Designing a minibinder against a DUF2750 protein

A tryptophan in a loop marks this binding site, which also holds other aromatic rings and several acidic side chains. The target is a DUF2750 domain-containing protein from Enterobacterales, and the binder is a three-helix miniprotein of 69 residues. Every structure and binding effect here is computed rather than measured.

Target sequence: MNKVAVIQKVFGESMGATLVGYSTAEIFFDQWEPWNDLPIRLVFDNGQIIAVAWSKFDDLWLSNDLSLPFDIYDSQVRWVENAIDDINQLLGGVILSVSLGQDYLEVEEQKILLDTRLIIETDRGVMDIFDALDENGYAYLPTRPQNLTQCVP

Starting binder: MTEKKFKRYMKHIWHKAKKRLREKGEPSYSKIREAIKEVAEEFKDDEKYKEVIKEFEEGKYDDLDKYAQ

Co-folded model of the target and the binder:
Amino acid sequence: MNKVAVIQKVFGESMGATLVGYSTAEIFFDQWEPWNDLPIRLVFDNGQIIAVAWSKFDDLWLSNDLSLPFDIYDSQVRWVENAIDDINQLLGGVILSVSLGQDYLEVEEQKILLDTRLIIETDRGVMDIFDALDENGYAYLPTRPQNLTQCVP
Amino acid sequence: MTEKKFKRYMKHIWHKAKKRLREKGEPSYSKIREAIKEVAEEFKDDEKYKEVIKEFEEGKYDDLDKYAQ
Repeated sequence: MNKVAVIQKVFGESMGATLVGYSTAEIFFDQWEPWNDLPIRLVFDNGQIIAVAWSKFDDLWLSNDLSLPFDIYDSQVRWVENAIDDINQLLGGVILSVSLGQDYLEVEEQKILLDTRLIIETDRGVMDIFDALDENGYAYLPTRPQNLTQCVP
Repeated sequence: MTEKKFKRYMKHIWHKAKKRLREKGEPSYSKIREAIKEVAEEFKDDEKYKEVIKEFEEGKYDDLDKYAQ
């Protein structure tokens, strides 16, 4: 199933819902530290949870539950609520659209243009969940970027 | 060491390598393998990591090469 179809399936019932919170993972190795290889879990006021993880190159993993995209091998992991200051101003935002965006990815000294951004537009701005070298990066954008492939609505 | 424990500690080294590249502002798959070697060298005197680094140097790094492309 291509990325557009999976996004439509997973986000379709969250259109018009309010983002009320999210959680991200930390791993323990002598101290707790962020582990963005594991998903962000978005929580909506309609009771849905949507989990998002980028992996190798442009692989997008999406889930509607608390499953994990890979074996964590008995690692100590905790889930921390609302820990990414840059995107916290999006809390309380109403979901208006979900789109794919492109970016260049450097592989073997070549730049390849790939669909590697998940762009979630709200009435409070935009959440950009992007592929940051086989893990999630997160950014707030004040306005919707151009040149997106809109997936929902 | 067990395969499970090896993979767990290699995940930690991999995480540190990605963080190092990100802090330099130039994360890329072409540079990740070198960054892993740099992190492994920093941990070589840490008792918790000595066995995993030895096994990595003996050829276990092949599982990580898929991220370096």

In the starting model, binder helix 1 runs past that tryptophan, W35, and the target's F29 and Y73, offering positive charges to the target's E33, D37 and E135. From helix 2, binder Y29 rests against a patch including target F57, L105 and L133. Each mutant is made from and compared with the baseline, the best design so far.

Mutant 1. I'd call I36A with A68S a predicted winner for binding, and it becomes the baseline. Binder position 36, in helix 2, has no lasting target contact before or after, while S68 in the tail only grazes target K56 and D134. Elsewhere, binder R8 gains a hydrogen bond to the target's Y73 backbone, and binder H15 to target E135. The benefit may be indirect, and neither edit can claim it alone.

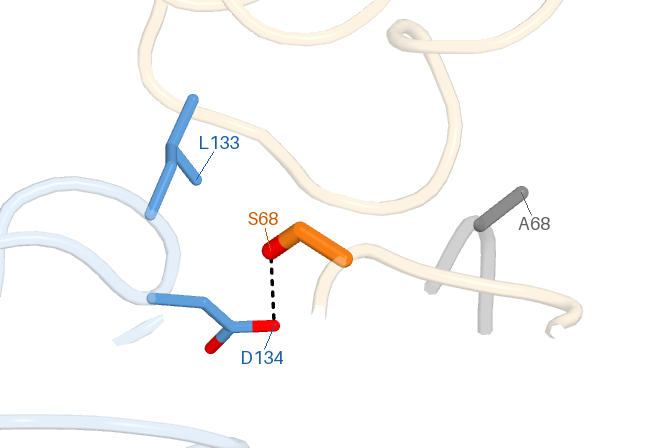
A68S near target L133 and D134, with the old binder laid onto the new pose, the old side chain gray, the new one orange and target residues blue. Only one of the repeated predictions is pictured each time, with dashes for its possible hydrogen bonds; the discussion ignores those that don't recur across predictions.

Mutant 2. The edit under evaluation is D65E, and predicted binding is about as tight as the baseline's, so the baseline stays. The aspartate, in the binder's tail, only brushes target K56. The longer glutamate finds no lasting partner, but there was probably little to lose.

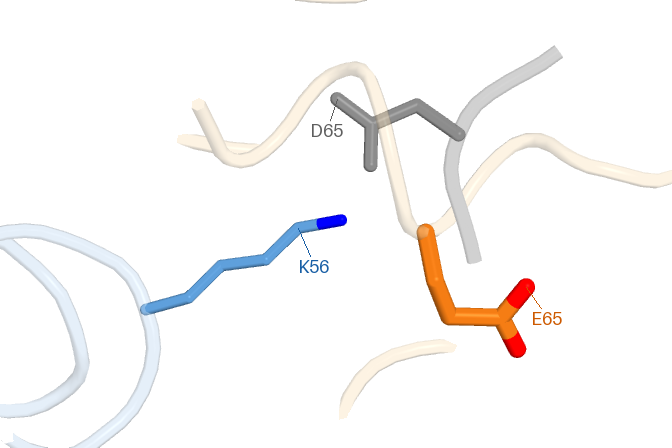
D65E with target K56.

Mutant 3. Computed for Y29P with D65Y: weaker binding, so both are dropped. Binder Y29 hydrogen-bonds with target F57, E106 and D134. Proline keeps some hydrophobic contact but, with neither a hydroxyl nor a backbone NH, makes none of those bonds. Binder Y65 finds no steady partner, leaving the proline the likelier, though unproven, cause.

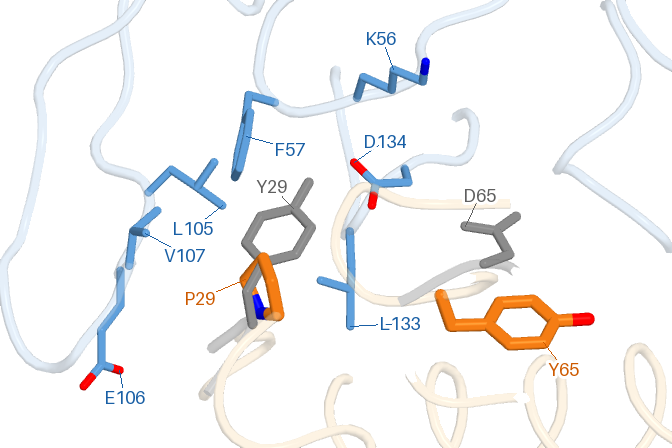
Y29P and D65Y with target K56, F57, L105, E106, L133 and D134.

Mutant 4. Predicted affinity for R8Q is compromised, and the arginine stays. From helix 1, binder R8 lies against target F29 and S75 and hydrogen-bonds to the target's Y73 backbone. Glutamine merely skims target D74 and S75, suggesting that this spot needs arginine's reach and hydrogen-bonding head.

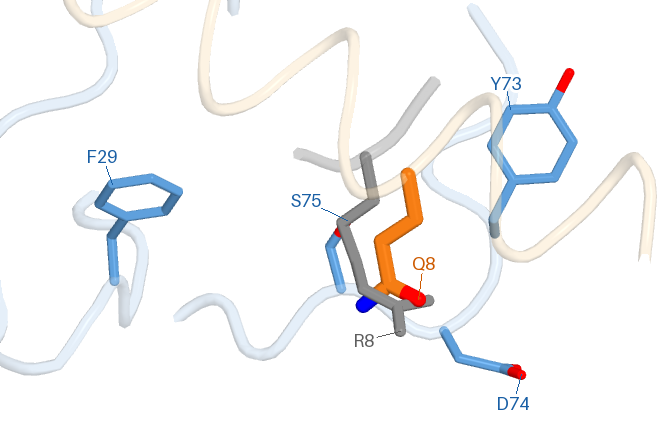
R8Q with target F29, Y73, D74 and S75.

Mutant 5. Consider R22K: predicted affinity is raised, making this the new baseline. Late in helix 1, either side chain forms a salt bridge with target E135 and a hydrogen bond to the target's A132 backbone. Meanwhile, target D37 trades binder K18 for binder K11 as its salt-bridge partner. Such similar contacts don't clearly explain the gain.

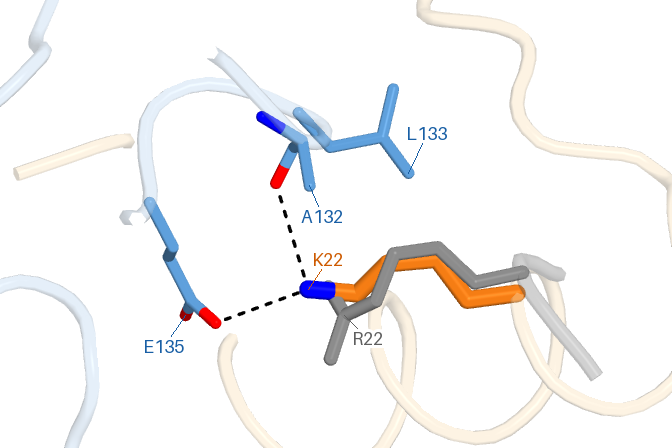
R22K beside target A132, L133 and E135.

Mutant 6. I'd call R8Q with S30Y a loser for predicted binding, and neither is kept. In helix 2, the new tyrosine leans on target E106, E108 and E109, where serine made only glancing contact. Binder Q8, however, again lacks the bond to the target's Y73 backbone, and the tyrosine apparently cannot compensate.

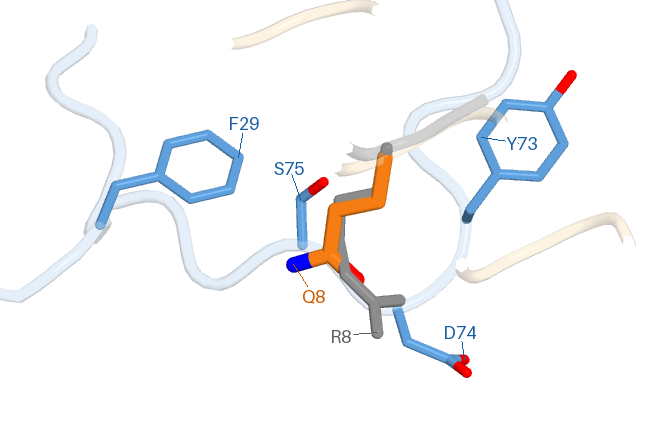
R8Q among target F29, Y73, D74 and S75.

Mutant 7. Next come K11E and H12I, in helix 1, and the result is modelled as a far looser binder, so it is discarded. Glutamate turns binder K11's salt bridge with target D37 into a meeting of like charges. Isoleucine still touches target F29 but loses histidine's contact with target W35 and its hydrogen bond to target E33. Either edit could be costly.

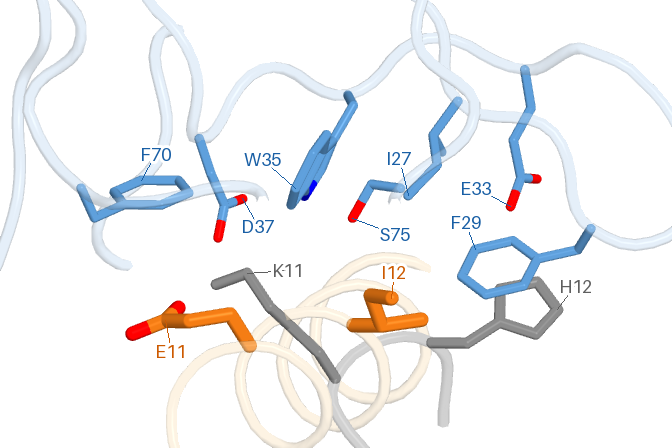
K11E and H12I with target F29, E33, W35 and D37.

Mutant 8. Computed for K7F, Y9W and P27E: weaker binding, and the baseline holds. In helix 1, binder F7 keeps target Y73 and adds I72, while binder W9 stays on target F29. The binder's loop residue 27 still meets target L133. Binder R8 loses its backbone partner at target Y73, which may matter more than the added hydrophobic contact.

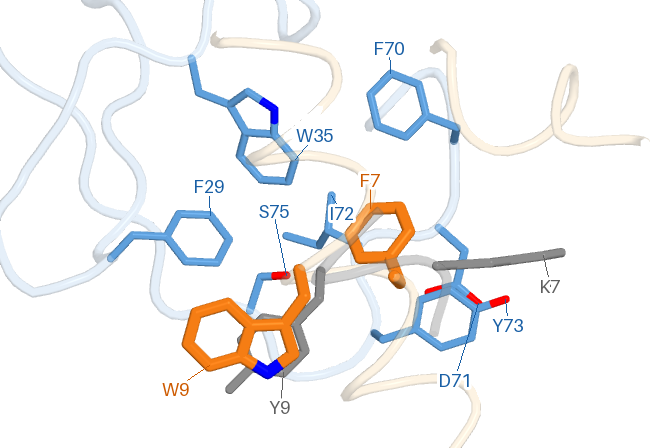
K7F and Y9W with target F29, I72 and Y73.

Mutant 9. Predicted affinity for R8K, K18V and P27A is severely compromised, so none carries forward. Binder K8 touches target F29 and Y73 without arginine's hydrogen bond. In helix 1, valine keeps contact with target L133 but gives up binder K18's bond to that backbone and its salt bridge with target E135. Binder A27 also retains target L133, so the lost polar contacts seem the likeliest cause.

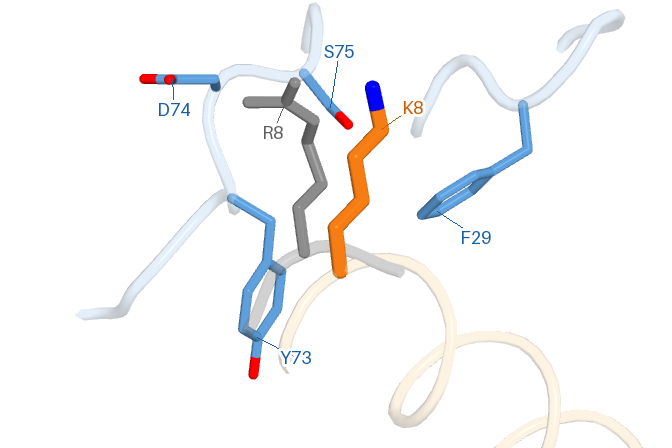
R8K with target F29, Y73, D74 and S75.

Mutant 10. Consider Y9P with H15R: expected affinity is sharply lowered, and both are set aside. Proline hardly reaches target F29 and may distort helix 1, consistent with binder K4, K7 and R8 losing contacts with target Y73. Arginine pairs with target E33 but abandons histidine's partners, target W35 and E135.

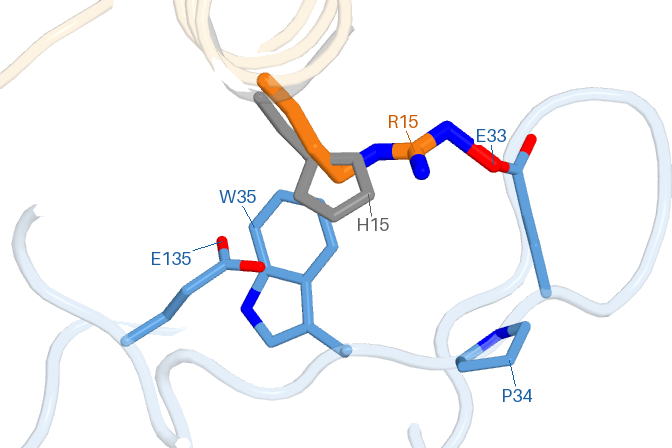
H15R with target E33, P34, W35 and E135.

Mutant 11. I'd call K4R, R8Y and K18P together a heavy predicted loser, and the baseline is unchanged. The model cannot place this binder reliably, so its contacts are unknown. Replacing the hydrogen-bonding binder residues R8 and K18 while putting proline inside helix 1 is plausibly disruptive, but blame cannot be divided.

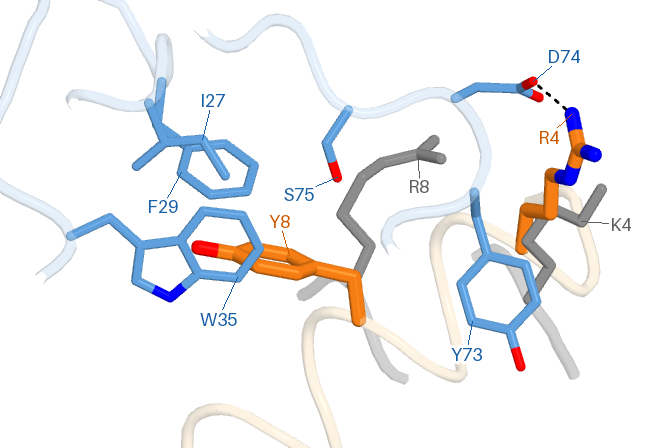
R8Y and K4R with target F29, W35, Y73 and D74.

Mutant 12. Under evaluation are K7Q and K18L, which give a far looser predicted binder and are dropped. Glutamine preserves the contact with target Y73. Leucine sits against target L133 and D134 but, like valine earlier, cannot pair with target E135. This again suggests that binder position 18 needs lysine's charged tip.

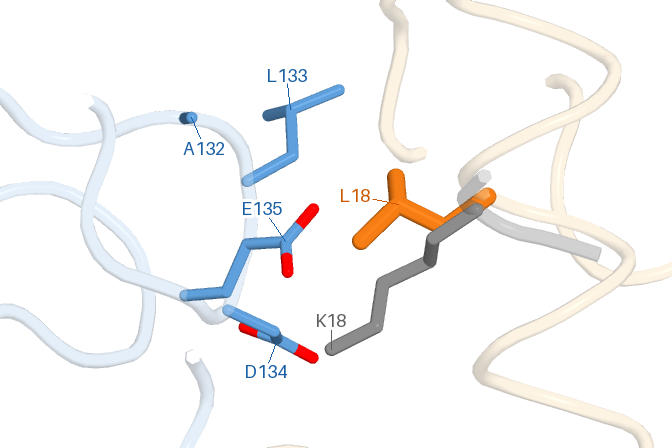
K18L with target A132, L133, D134 and E135.

Mutant 13. Computed for S28T with K48L: much weaker binding, so neither stays. In the loop before helix 2, threonine makes fuller contact with target E106 than serine did. In helix 3, leucine erases the salt bridge to target D30. That loss may hurt especially because binder D46 also sits near this acid in the starting model.

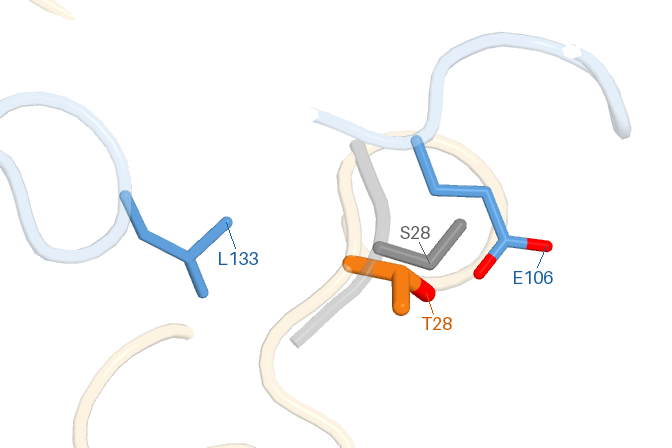
S28T beside target E106 and L133.

Mutant 14. Predicted affinity for W14V with Q69N is improved, and both join the baseline. Binder position 14, in helix 1, has no steady target partner either way. At the binder's C-terminus, asparagine keeps glutamine's contact with target F70 and adds hydrogen bonds to target D37 and, backbone to backbone, target K56. A better anchored tail may outweigh binder Y29's lost contacts with target E106 and V107, though W14V could contribute.

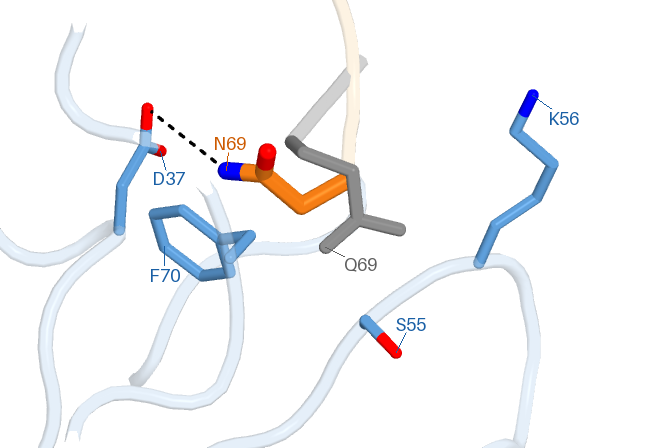
Q69N with target D37, S55, K56 and F70.

Mutant 15. Consider R33P, E34D and F43K: modelled affinity is raised, and all three carry forward. These binder positions lie in helix 2 and make no lasting contact with the target before or after. The contacts don't explain this result, although a change in the binder's own shape is possible.

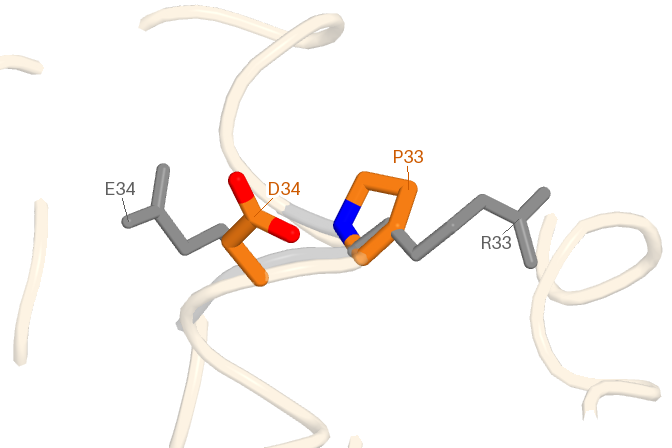
R33P and E34D, with no target residue near enough to draw.

Mutant 16. I'd call K54E neutral for predicted binding, and the baseline keeps its lysine. Neither side chain at this helix 3 position steadily engages the target, which probably explains why reversing the charge matters so little.

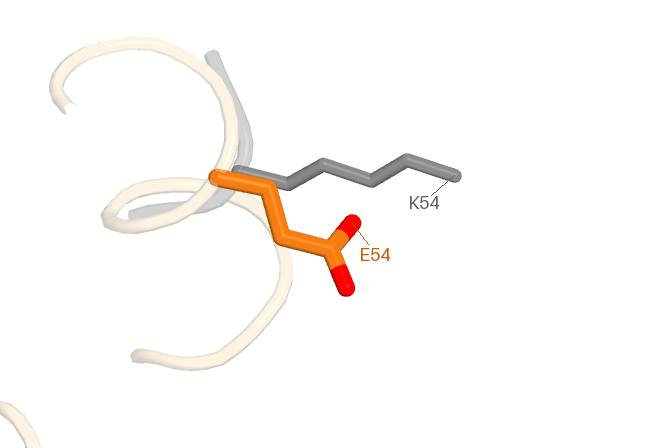
K54E, with no target residue near enough to draw.

Mutant 17. Here the edits are K4R and H15Y, both in helix 1, and the result is predicted to bind more tightly, so both are kept. Arginine retains lysine's contacts with target Y73 and D74 and adds a salt bridge to target D71. Tyrosine gives up histidine's hydrogen bond to target E135 but lies against target W35, N36, D37 and E135, and bonds to the backbone of target P34 and N36. Both larger side chains seem to reach more of the site, and either could supply the gain.

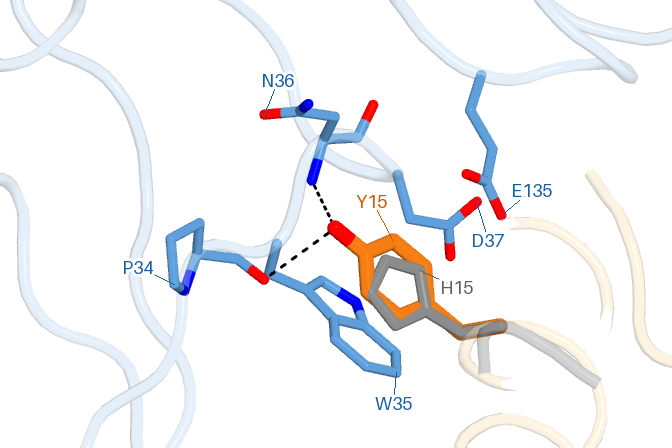
H15Y with target P34, W35, N36, D37 and E135.

The best design overall is mutant 17, carrying K4R, W14V, H15Y, R22K, R33P, E34D, I36A, F43K, A68S and Q69N. It is predicted to bind far better than the start, with a confidently modelled interface.

Final binder: MTERKFKRYMKHIVYKAKKRLKEKGEPSYSKIPDAAKEVAEEKKDDEKYKEVIKEFEEGKYDDLDKYSN

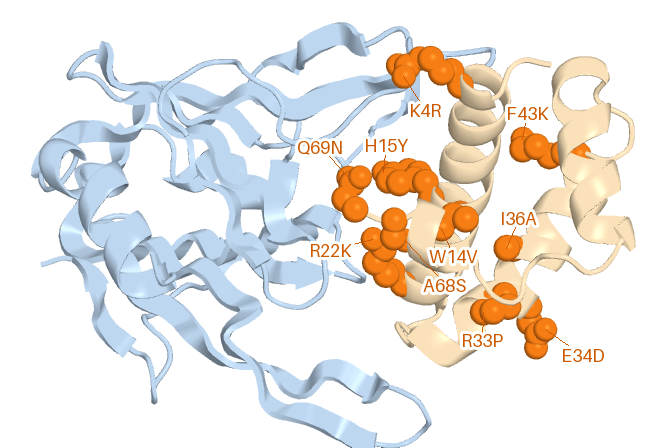
The final complex, with the target pale blue, the binder pale orange and side chains that differ from the start as orange spheres.

The predictions favor a positively charged helix 1 matched to the target's acids: binder R4 with target D71 and D74, binder K11 with target D37, binder K16 with target E33, and binder K18 and K22 with target E135. From helix 3, binder K48 covers target D30. They also favor side chains that combine surface contact with hydrogen bonding: binder R8 at target Y73, binder H12 and Y15 around target W35, binder Y29 at target L133 and D134, and binder N69 at target D37 and F70.

The predictions argue against replacing binder R8 or Y29, putting an acid at binder position 11, trading binder K18 or K48 for hydrophobic residues, and placing proline in helix 1. Apart from R8Q, those warnings rest on combined edits, but they suggest that extra surface contact is a poor exchange for this site's salt bridges and hydrogen bonds.